Designing an antibody against uroporphyrin-III C-methyltransferase

A tryptophan on a loop, surrounded by arginines and lysines, marks this site on uroporphyrin-III C-methyltransferase. The binder is an antibody Fv. Every structure and binding outcome here comes from computation, and none from experiment.

Target sequence: MPIQTKRIYEEPDPEDGTRVLVDRLWPRGVSKEDAALDRWAKDAAPSDELRNWFDHDPERWDEFKERYRDELSDRDVVDELRELADGGTVTLLYAATDREHNNAVVLRDVLESE

Starting design: VH: QVQLQESGPGLVKPSETLSLTCTVSGFILSDYTWHWVRQAPGKGLEWLGVIDRGGKASYNTPFTSRLTISVDTSKNQFSLKLSSVTAADTAVYYCARENDDAFDHWGQGTLVTVSS VL: EIVLTQSPDFQSVTPKEKVTITCRASQSIFDLLHWYQQKPDQSPKLLIKHADELESGIPSRFSGSGSGTDFTLTINSLEAEDAATYYCQQHDGDLYTFGQGTKLEIK

Backbone model:
């Protein structure tokens, strides 16, 4: 059950498997065609309040992870994404420049923990 | 609250440049994405272009050769210049703020007439 | 280029009736579809974001639904003040597209 994270601005690759965007907002400058998206899972994204509060601030990363895990704890989309991953590779797509401190990284960790 | 106000000449001669400014109060320009939209009399909304938080502009295809959108952060304003105008450019021009993928604040609009 | 086609172009409506307006995209736009209301001689006003998310301050008689290519705006008990032109919109952050509009008038 390989779950990957990848910036949506990188070129699609057949090894990506099922491509799922996990941001609330559509990534600027990416056409629907170029995104090659199988699913836009906005219901997996952080709440607007949490996203705005985090604002990509590395000093808030530890608290962001805890609050986002709490938000995810009762969302149906978590089970749905786990079911997708049972069927093959899932790539969680995100727009953030920081590849290590973003929502997709936290979501992957949640999906991989049971 | 947030106010967007278009300003500029209401009458422009054919072949000249239409120039408008949107003055924003209540928000900092660099925190959001900003748009120009127009509406010819009796017609629908036509998107013209956008300028993003980084100052990069993108334009609707028919306007790429005639349209320039720019910002002046010191005045909290963004502007539109449309060159080589014709009567077909007569319209009400709106500025708008994009927030959460949608245009949640609009100016009141200003009519620009292109006539000799 | 993605084209948004609204139906109908025009509709005469009676207060308290349920009114439905549709928007069809030429290809899938997921649920990235917004609805705006424009009353005569006024600026457009955002009603609904992302197909079904009602904007703050908009009356609950307005609702939206759909995903993919087919979208619907519903007014569940029309009021006279709802006489306006309604526009759908989609974008990819680079190109923005409006539907042609649907005008509602009171009978």
């Amino acid at each position: 059950m390989p779950i990957q994270t990848k910036r949506i601005y990188e070129e699609p690759d057949p090894e990506d498997g099922t491509r799922v965007l996990v941001d609330r907002l559509w990534p600027r400058g990416v056409s629907k065609e170029d995104a090659a998206l199988d699913r836009w899972a906005k219901d997996a994204a952080p709440s607007d309040e949490l996203r705005n509060w985090f604002d990509h601030d590395p000093e808030r990363w530890d608290e962001f992870k805890e609050r986002y895990r709490d938000e995810l704890s009762d969302r149906d989309v978590v089970d749905e994404l786990r079911e997708l991953a049972d069927g093959g590779t899932v790539t969680l797509l995100y727009a953030a420049t920081d590849r290590e401190h973003n929502n997709a990284v936290v979501l992957r960790d949640v999906l991989e923990s049971e | 609250q947030v106010q967007l106000q278009e300003s500029g000449p209401g009458l422009v001669k054919p072949s000249e440049t239409l120039s408008l400014t949107c003055t924003v109060s209540g928000f900092i320009l660099s925190d959001y994405t900003w748009h120009w939209v127009r509406q010819a009399p009796g017609k629908g909304l036509e998107w013209l272009g956008v300028i993003d938080r980084g100052g990069k502009a993108s334009y609707n295809t028919p306007f790429t050769s005639r349209l320039t959108i720019s910002v002046d952060t010191s005045k909290n304003q963004f502007s539109l210049k449309l060159s080589s105008v014709t009567a077909a450019d007569t319209a009400v021009y709106y500025c708008a703020r994009e927030n959460d993928d949608a245009f949640d604040h609009w100016g009141q609009g200003t009519l620009v007439t292109v006539s000799s | 280029e993605i084209v948004l086609t609204q139906s109908p172009d025009f509709q005469s409506v009676t207060p308290k009736e349920k009114v439905t307006i549709t928007c069809r995209a030429s290809q899938s736009i997921f649920d990235l579809l917004h609805w705006y209301q424009q009353k005569p001689d006024q600026s457009p006003k955002l009603l609904i974001k992302h197909a079904d998310e009602l904007e703050s301050g908009i009356p609950s008689r307005f609702s939206g639904s759909g995903s993919g290519t087919d979208f619907t705006l519903t007014i569940n008990s029309l009021e006279a003040e709802d006489a306006a032109t309604y526009y759908c919109q989609q974008h990819d952050g680079d190109l923005y597209t409006f539907g042609q509009g649907t005008k509602l008038e009171i009978k």

H: and L: mark the antibody's heavy and light chains, and target residues have no prefix. Numbering is sequential along each chain rather than by an antibody scheme.

At the start, L:F30 and L:L32 lie against W26 and W40, while H:E98, L:D31 and L:E53 form salt bridges with R28, K42 and R24, respectively. Each trial alters the working design, the best so far, and its mutations are carried forward only where stated.

1. What does L:D94S do? It is predicted to be harmless, with no real gain. Aspartate and serine both only graze G29 from CDR-L3, suggesting that the charge contributes little in this pose. Elsewhere, H:T33 gains a hydrogen bond to R28 and L:D92 meets V30.

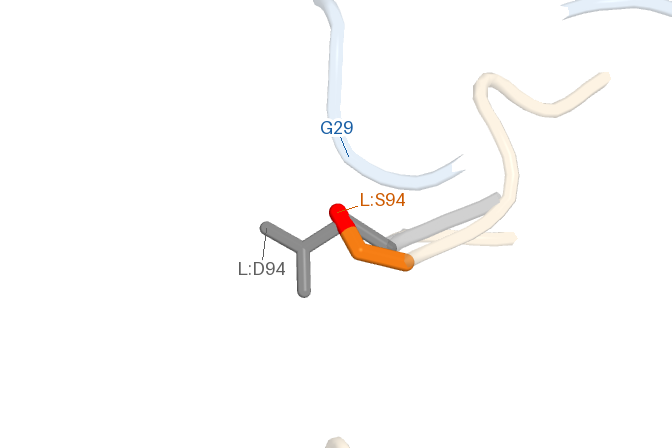
L:D94S beside G29, with the old side chain gray, the new one orange and target residues blue. Here and below, any dashes link polar atoms that lie close in one sampled model; some don't hold up in repeat predictions, and the text doesn't count them.

2. How does L:D92P fare? It ranks far lower. The original CDR-L3 aspartate makes a backbone hydrogen bond with G29, whereas the variant cannot be placed reliably on the target. Proline restricts the backbone and removes a negative charge, and either change could matter.

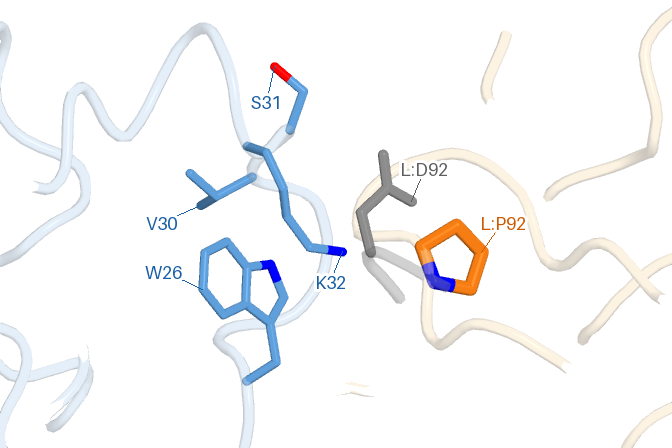
L:D92P laid onto the earlier pose, near W26, V30, S31 and K32.

3. What about L:D92T? The predicted effect is strongly negative, again without a dependable pose. Threonine could in principle keep the backbone bond to G29, so proline's rigidity cannot explain both results. The aspartate side chain itself probably matters, perhaps because K32 is nearby.

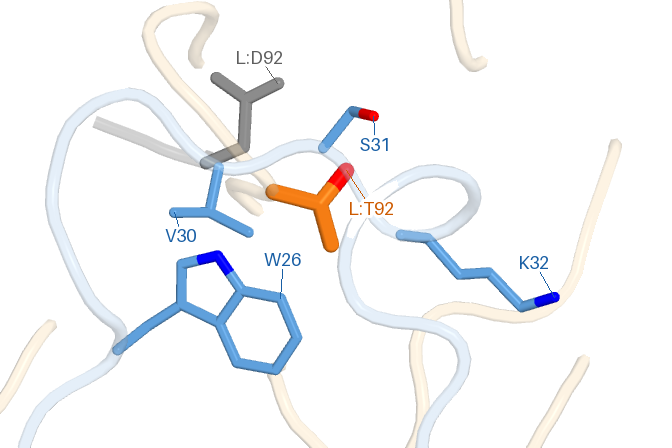
L:D92T with W26, V30, S31 and K32.

4. What comes of H:T33E? The ranking is essentially unchanged. Threonine in CDR-H1 hardly reaches R28, while glutamate rests against it and forms a salt bridge. R28 already pairs with H:E98 in the working design, so another acid may add little.

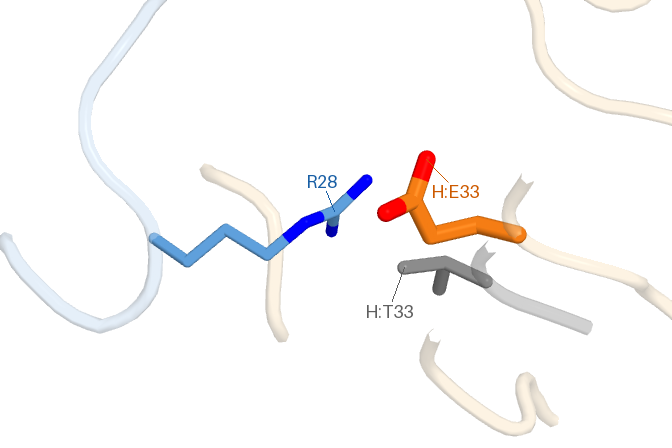
H:T33E next to R28.

5. What happens with H:T33E/H:D101I/L:H91Y? The combination is predicted to be very harmful, and its pose is uncertain. Beforehand, H:D101 in CDR-H3 touches L25 and hydrogen bonds to the W26 backbone, while the backbone of L:H91 in CDR-L3 bonds to K32. Since H:T33E is tolerated alone, suspicion falls on the other mutations, though neither is isolated.

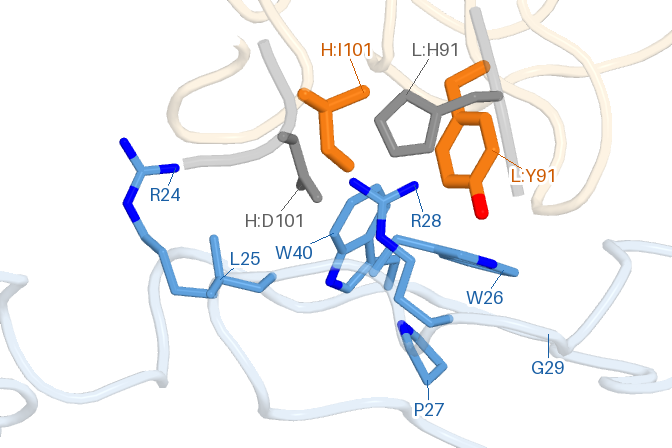
H:D101I/L:H91Y with the stretch from R24 to G29, and W40.

6. Does H:D101N make a difference? It is expected to enhance affinity and joins the working design. Asparagine keeps the contact with L25 and the bond to the W26 backbone. Elsewhere, H:S58 gains a hydrogen bond to R28 and L:H50 settles against R24. A neutral amide is plausibly easier to bury beside leucine than a charged carboxylate.

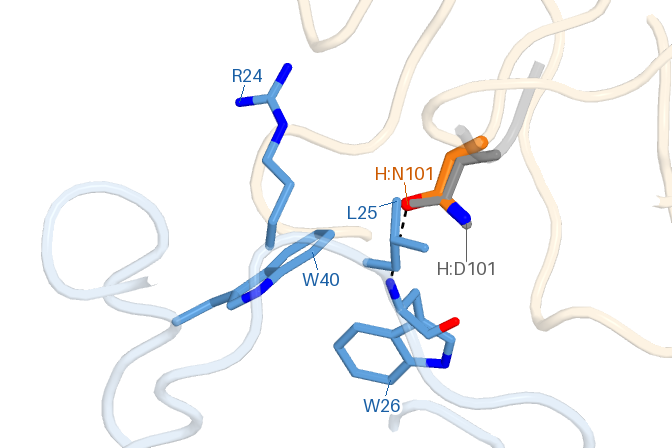
H:D101N among R24, L25, W26 and W40.

7. Where does H:V50T rank? It comes out about level with the working design. Valine in CDR-H2 only brushes R28, and threonine makes no lasting target contact, so little seems to be at stake. A new contact between L:D92 and S31 brings no evident advantage.

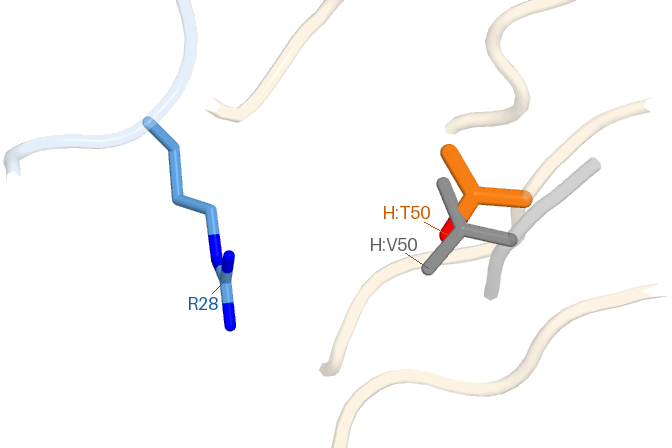
H:V50T with R28.

8. What is the effect of H:D100I/L:H91A/L:G93D? It is expected to reduce affinity sharply, and no trustworthy pose emerges. In the working design, H:D100 in CDR-H3 pairs with R24, although it sits near the like-charged D48. The backbones of L:H91 and L:G93 bond to K32 and R28, respectively. Losing the salt bridge or reshaping CDR-L3 could be responsible.

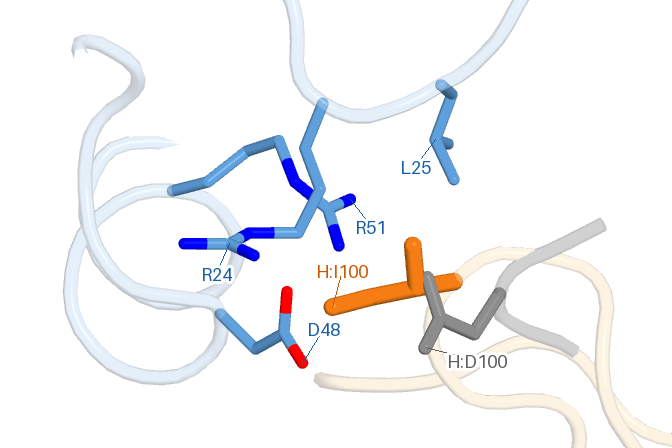
H:D100I near R24, L25, D48 and R51.

9. How does the design respond to H:N99G? The predicted effect is neutral. Neither residue at this CDR-H3 position holds on to the target, and L:H50 loses its contact with R24 at no apparent cost.

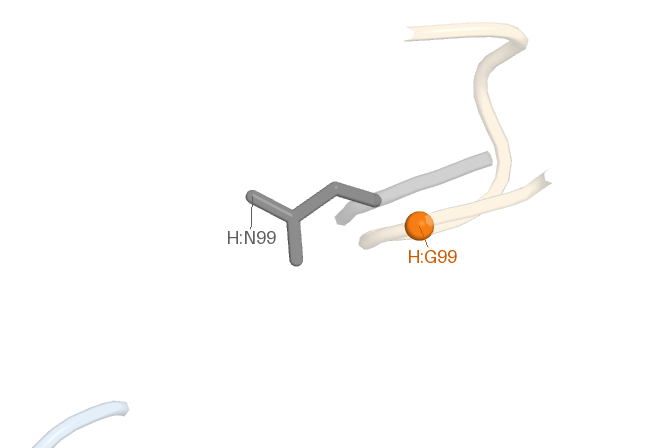
H:N99G, with no target residue close enough to draw.

10. What follows from H:S30K? It ranks far higher and enters the working design. Neither serine nor lysine at this CDR-H1 position has a steady target contact, so direct contacts do not explain the gain. Over in CDR-L3, L:D92 now touches S31 and holds K32 through a salt bridge and a hydrogen bond to its backbone. The backbone bonds from L:D92 to G29 and L:G93 to R28 disappear. The benefit may come indirectly from this rearrangement.

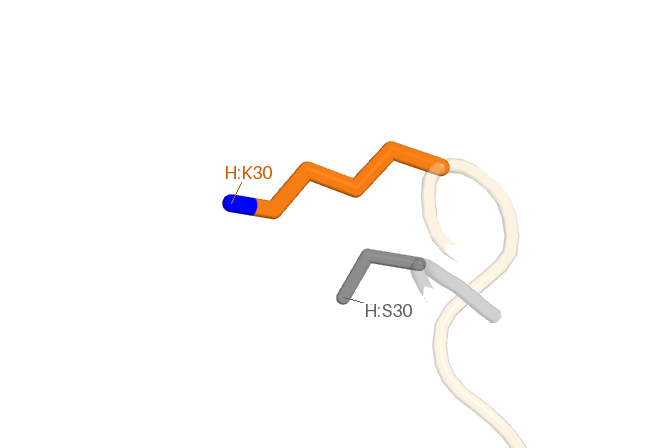
H:S30K, with no target residue within drawing range.

11. How does H:T33S/L:L32Q/L:H50W compare? Its predicted effect is strongly negative. Serine gains a hydrogen bond to R28. Glutamine in CDR-L1 still meets W26 and W40, but puts a polar group where leucine offers hydrocarbon. In CDR-L2, histidine touches R24 and W40 and bonds to K42, whereas tryptophan leans on L25, and H:N101 loses its packing against L25 and W26. Both crowding and a poorer hydrophobic match are plausible causes.

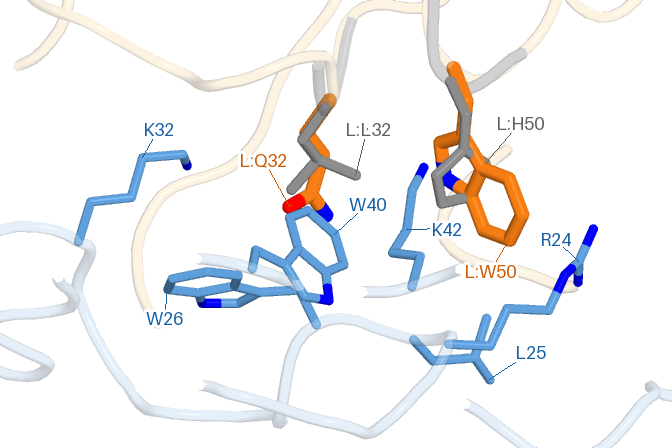
L:L32Q/L:H50W with R24, L25, W26, K32, W40 and K42.

12. What does L:D31Y bring? It is predicted to be harmful. This CDR-L1 position trades its salt bridge with K42 for packing against W40 and K42. L:D52 and L:E53 pair with K42 instead, but the bond from L:H50 to K42 is lost, as are the links from L:G93 to V30 and L:D94 to R28. A short acid here seems to organize the interface better than a ring does.

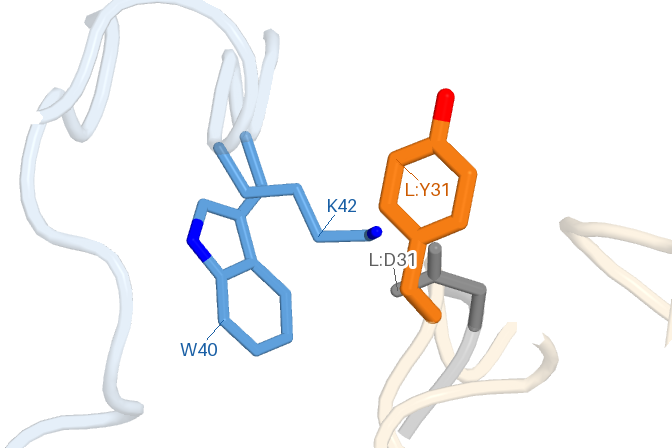
L:D31Y beside W40 and K42.

13. What if the mutations are H:T33R/L:F30I/L:D31E? The variant ranks far lower, and its pose shifts. In CDR-L1, isoleucine keeps phenylalanine's contacts with W26 and K32 but misses L37 and W40, while glutamate preserves the salt bridge to K42. The new arginine only skims R28 and G29, H:R53 comes near the like-charged R28, and L:H50 loses its bond to K42. Reduced packing and charge repulsion may both contribute.

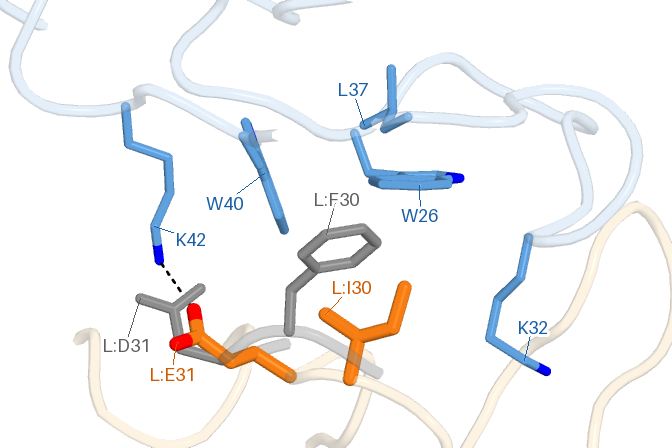
L:F30I/L:D31E with W26, K32, L37, W40 and K42.

14. How does H:A57W/L:D31M/L:D94E turn out? A large loss of affinity is expected. Position H:57 in CDR-H2 makes no stable target contact either way. Methionine lies against W40 and K42 without aspartate's salt bridge. L:D94, which by now pairs with R28 and bonds to the G29 backbone, becomes a glutamate that merely grazes G29. L:H50 and L:D92 also lose their bonds to K42 and K32. The change at L:31 echoes trial 12, but cannot take the blame alone.

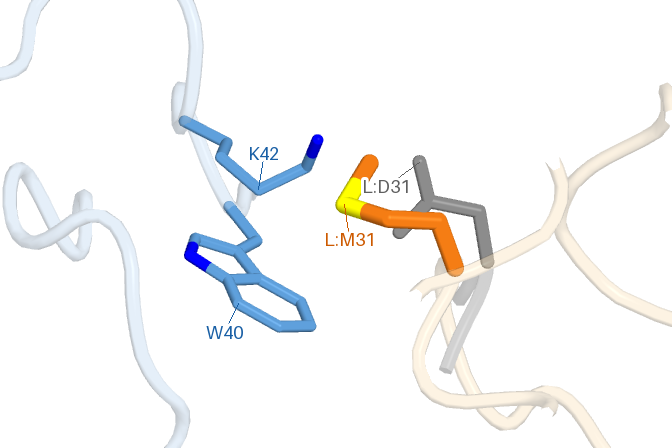
L:D31M beside W40 and K42.

15. What results from H:L29G/H:A57P/L:F30W? The set is predicted to be helpful and is carried forward. The heavy-chain positions, in CDR-H1 and CDR-H2, have no persistent target contact before or after. Tryptophan retains phenylalanine's contacts with W26, L37 and W40 and exchanges K32 for R39. Elsewhere, H:T33 settles against R28 and H:D100 pairs with R51, while L:D94 loses its salt bridge to R28. The broader ring may cover the patch better, though glycine and proline could also help by reshaping their loops.

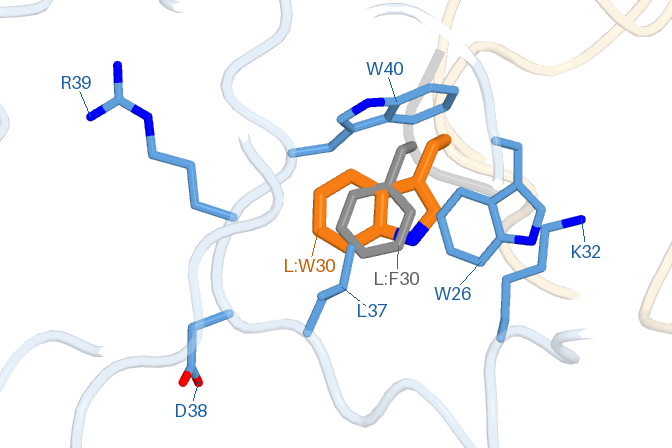
L:F30W among W26, K32, L37, D38, R39 and W40.

16. What does H:D100K/H:N101Q/L:I29M do? It is predicted to be very harmful. Lysine pairs with D48, giving up aspartate's contact with L25 and salt bridge to R51. Glutamine keeps asparagine's contacts with L25 and W26, and methionine in CDR-L1 meets K32 more fully than isoleucine does. L:H50 loses its hydrogen bond to K42. The lost interactions may outweigh the new ones, but no single mutation can be singled out.

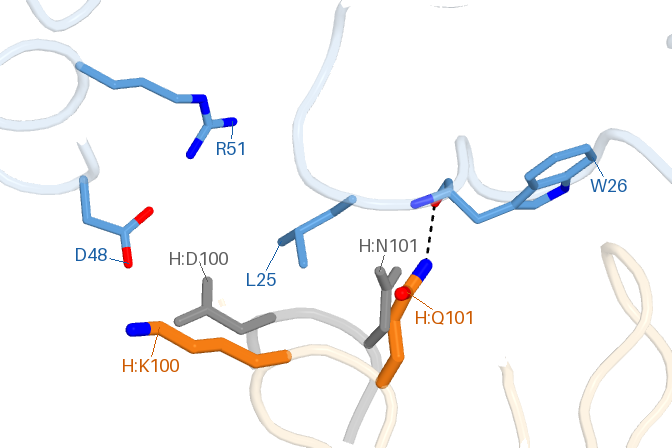
H:D100K/H:N101Q with L25, W26, D48 and R51.

The best design overall comes from trial 15. It carries H:L29G/H:S30K/H:A57P/H:D101N/L:F30W, ranks far higher than the start and has a confidently predicted interface.

Final design: VH: QVQLQESGPGLVKPSETLSLTCTVSGFIGKDYTWHWVRQAPGKGLEWLGVIDRGGKPSYNTPFTSRLTISVDTSKNQFSLKLSSVTAADTAVYYCARENDNAFDHWGQGTLVTVSS VL: EIVLTQSPDFQSVTPKEKVTITCRASQSIWDLLHWYQQKPDQSPKLLIKHADELESGIPSRFSGSGSGTDFTLTINSLEAEDAATYYCQQHDGDLYTFGQGTKLEIK

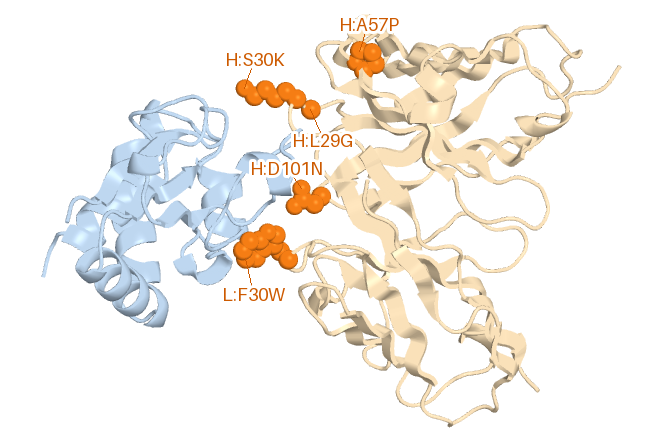
The whole final complex, with the target pale blue, the binder pale orange and side chains that differ from the start as orange spheres.

So what does this target want from a binder? The predictions favor a hydrophobic center over W26 and W40, with a large aromatic at L:30 and leucine at L:32. Beside it, they prefer neutral asparagine at H:101, bonding to the W26 backbone.

Around that center, they favor acids facing the target's bases: L:D31 with K42, L:D92 with K32, L:E53 with R24 and H:D100 with R51. Single mutations support the first two most directly. Histidine at L:50 adds a hydrogen bond to K42, and lysine at H:30 is strongly favored despite having no steady contact.

The predictions argue against proline or threonine at L:92 and against trading the acid at L:31 for hydrophobic bulk. Less certainly, because they appear only in combinations, a smaller side chain at L:30, a polar one at L:32, a bulky one at L:50 and a reversed charge at H:100 are also best avoided.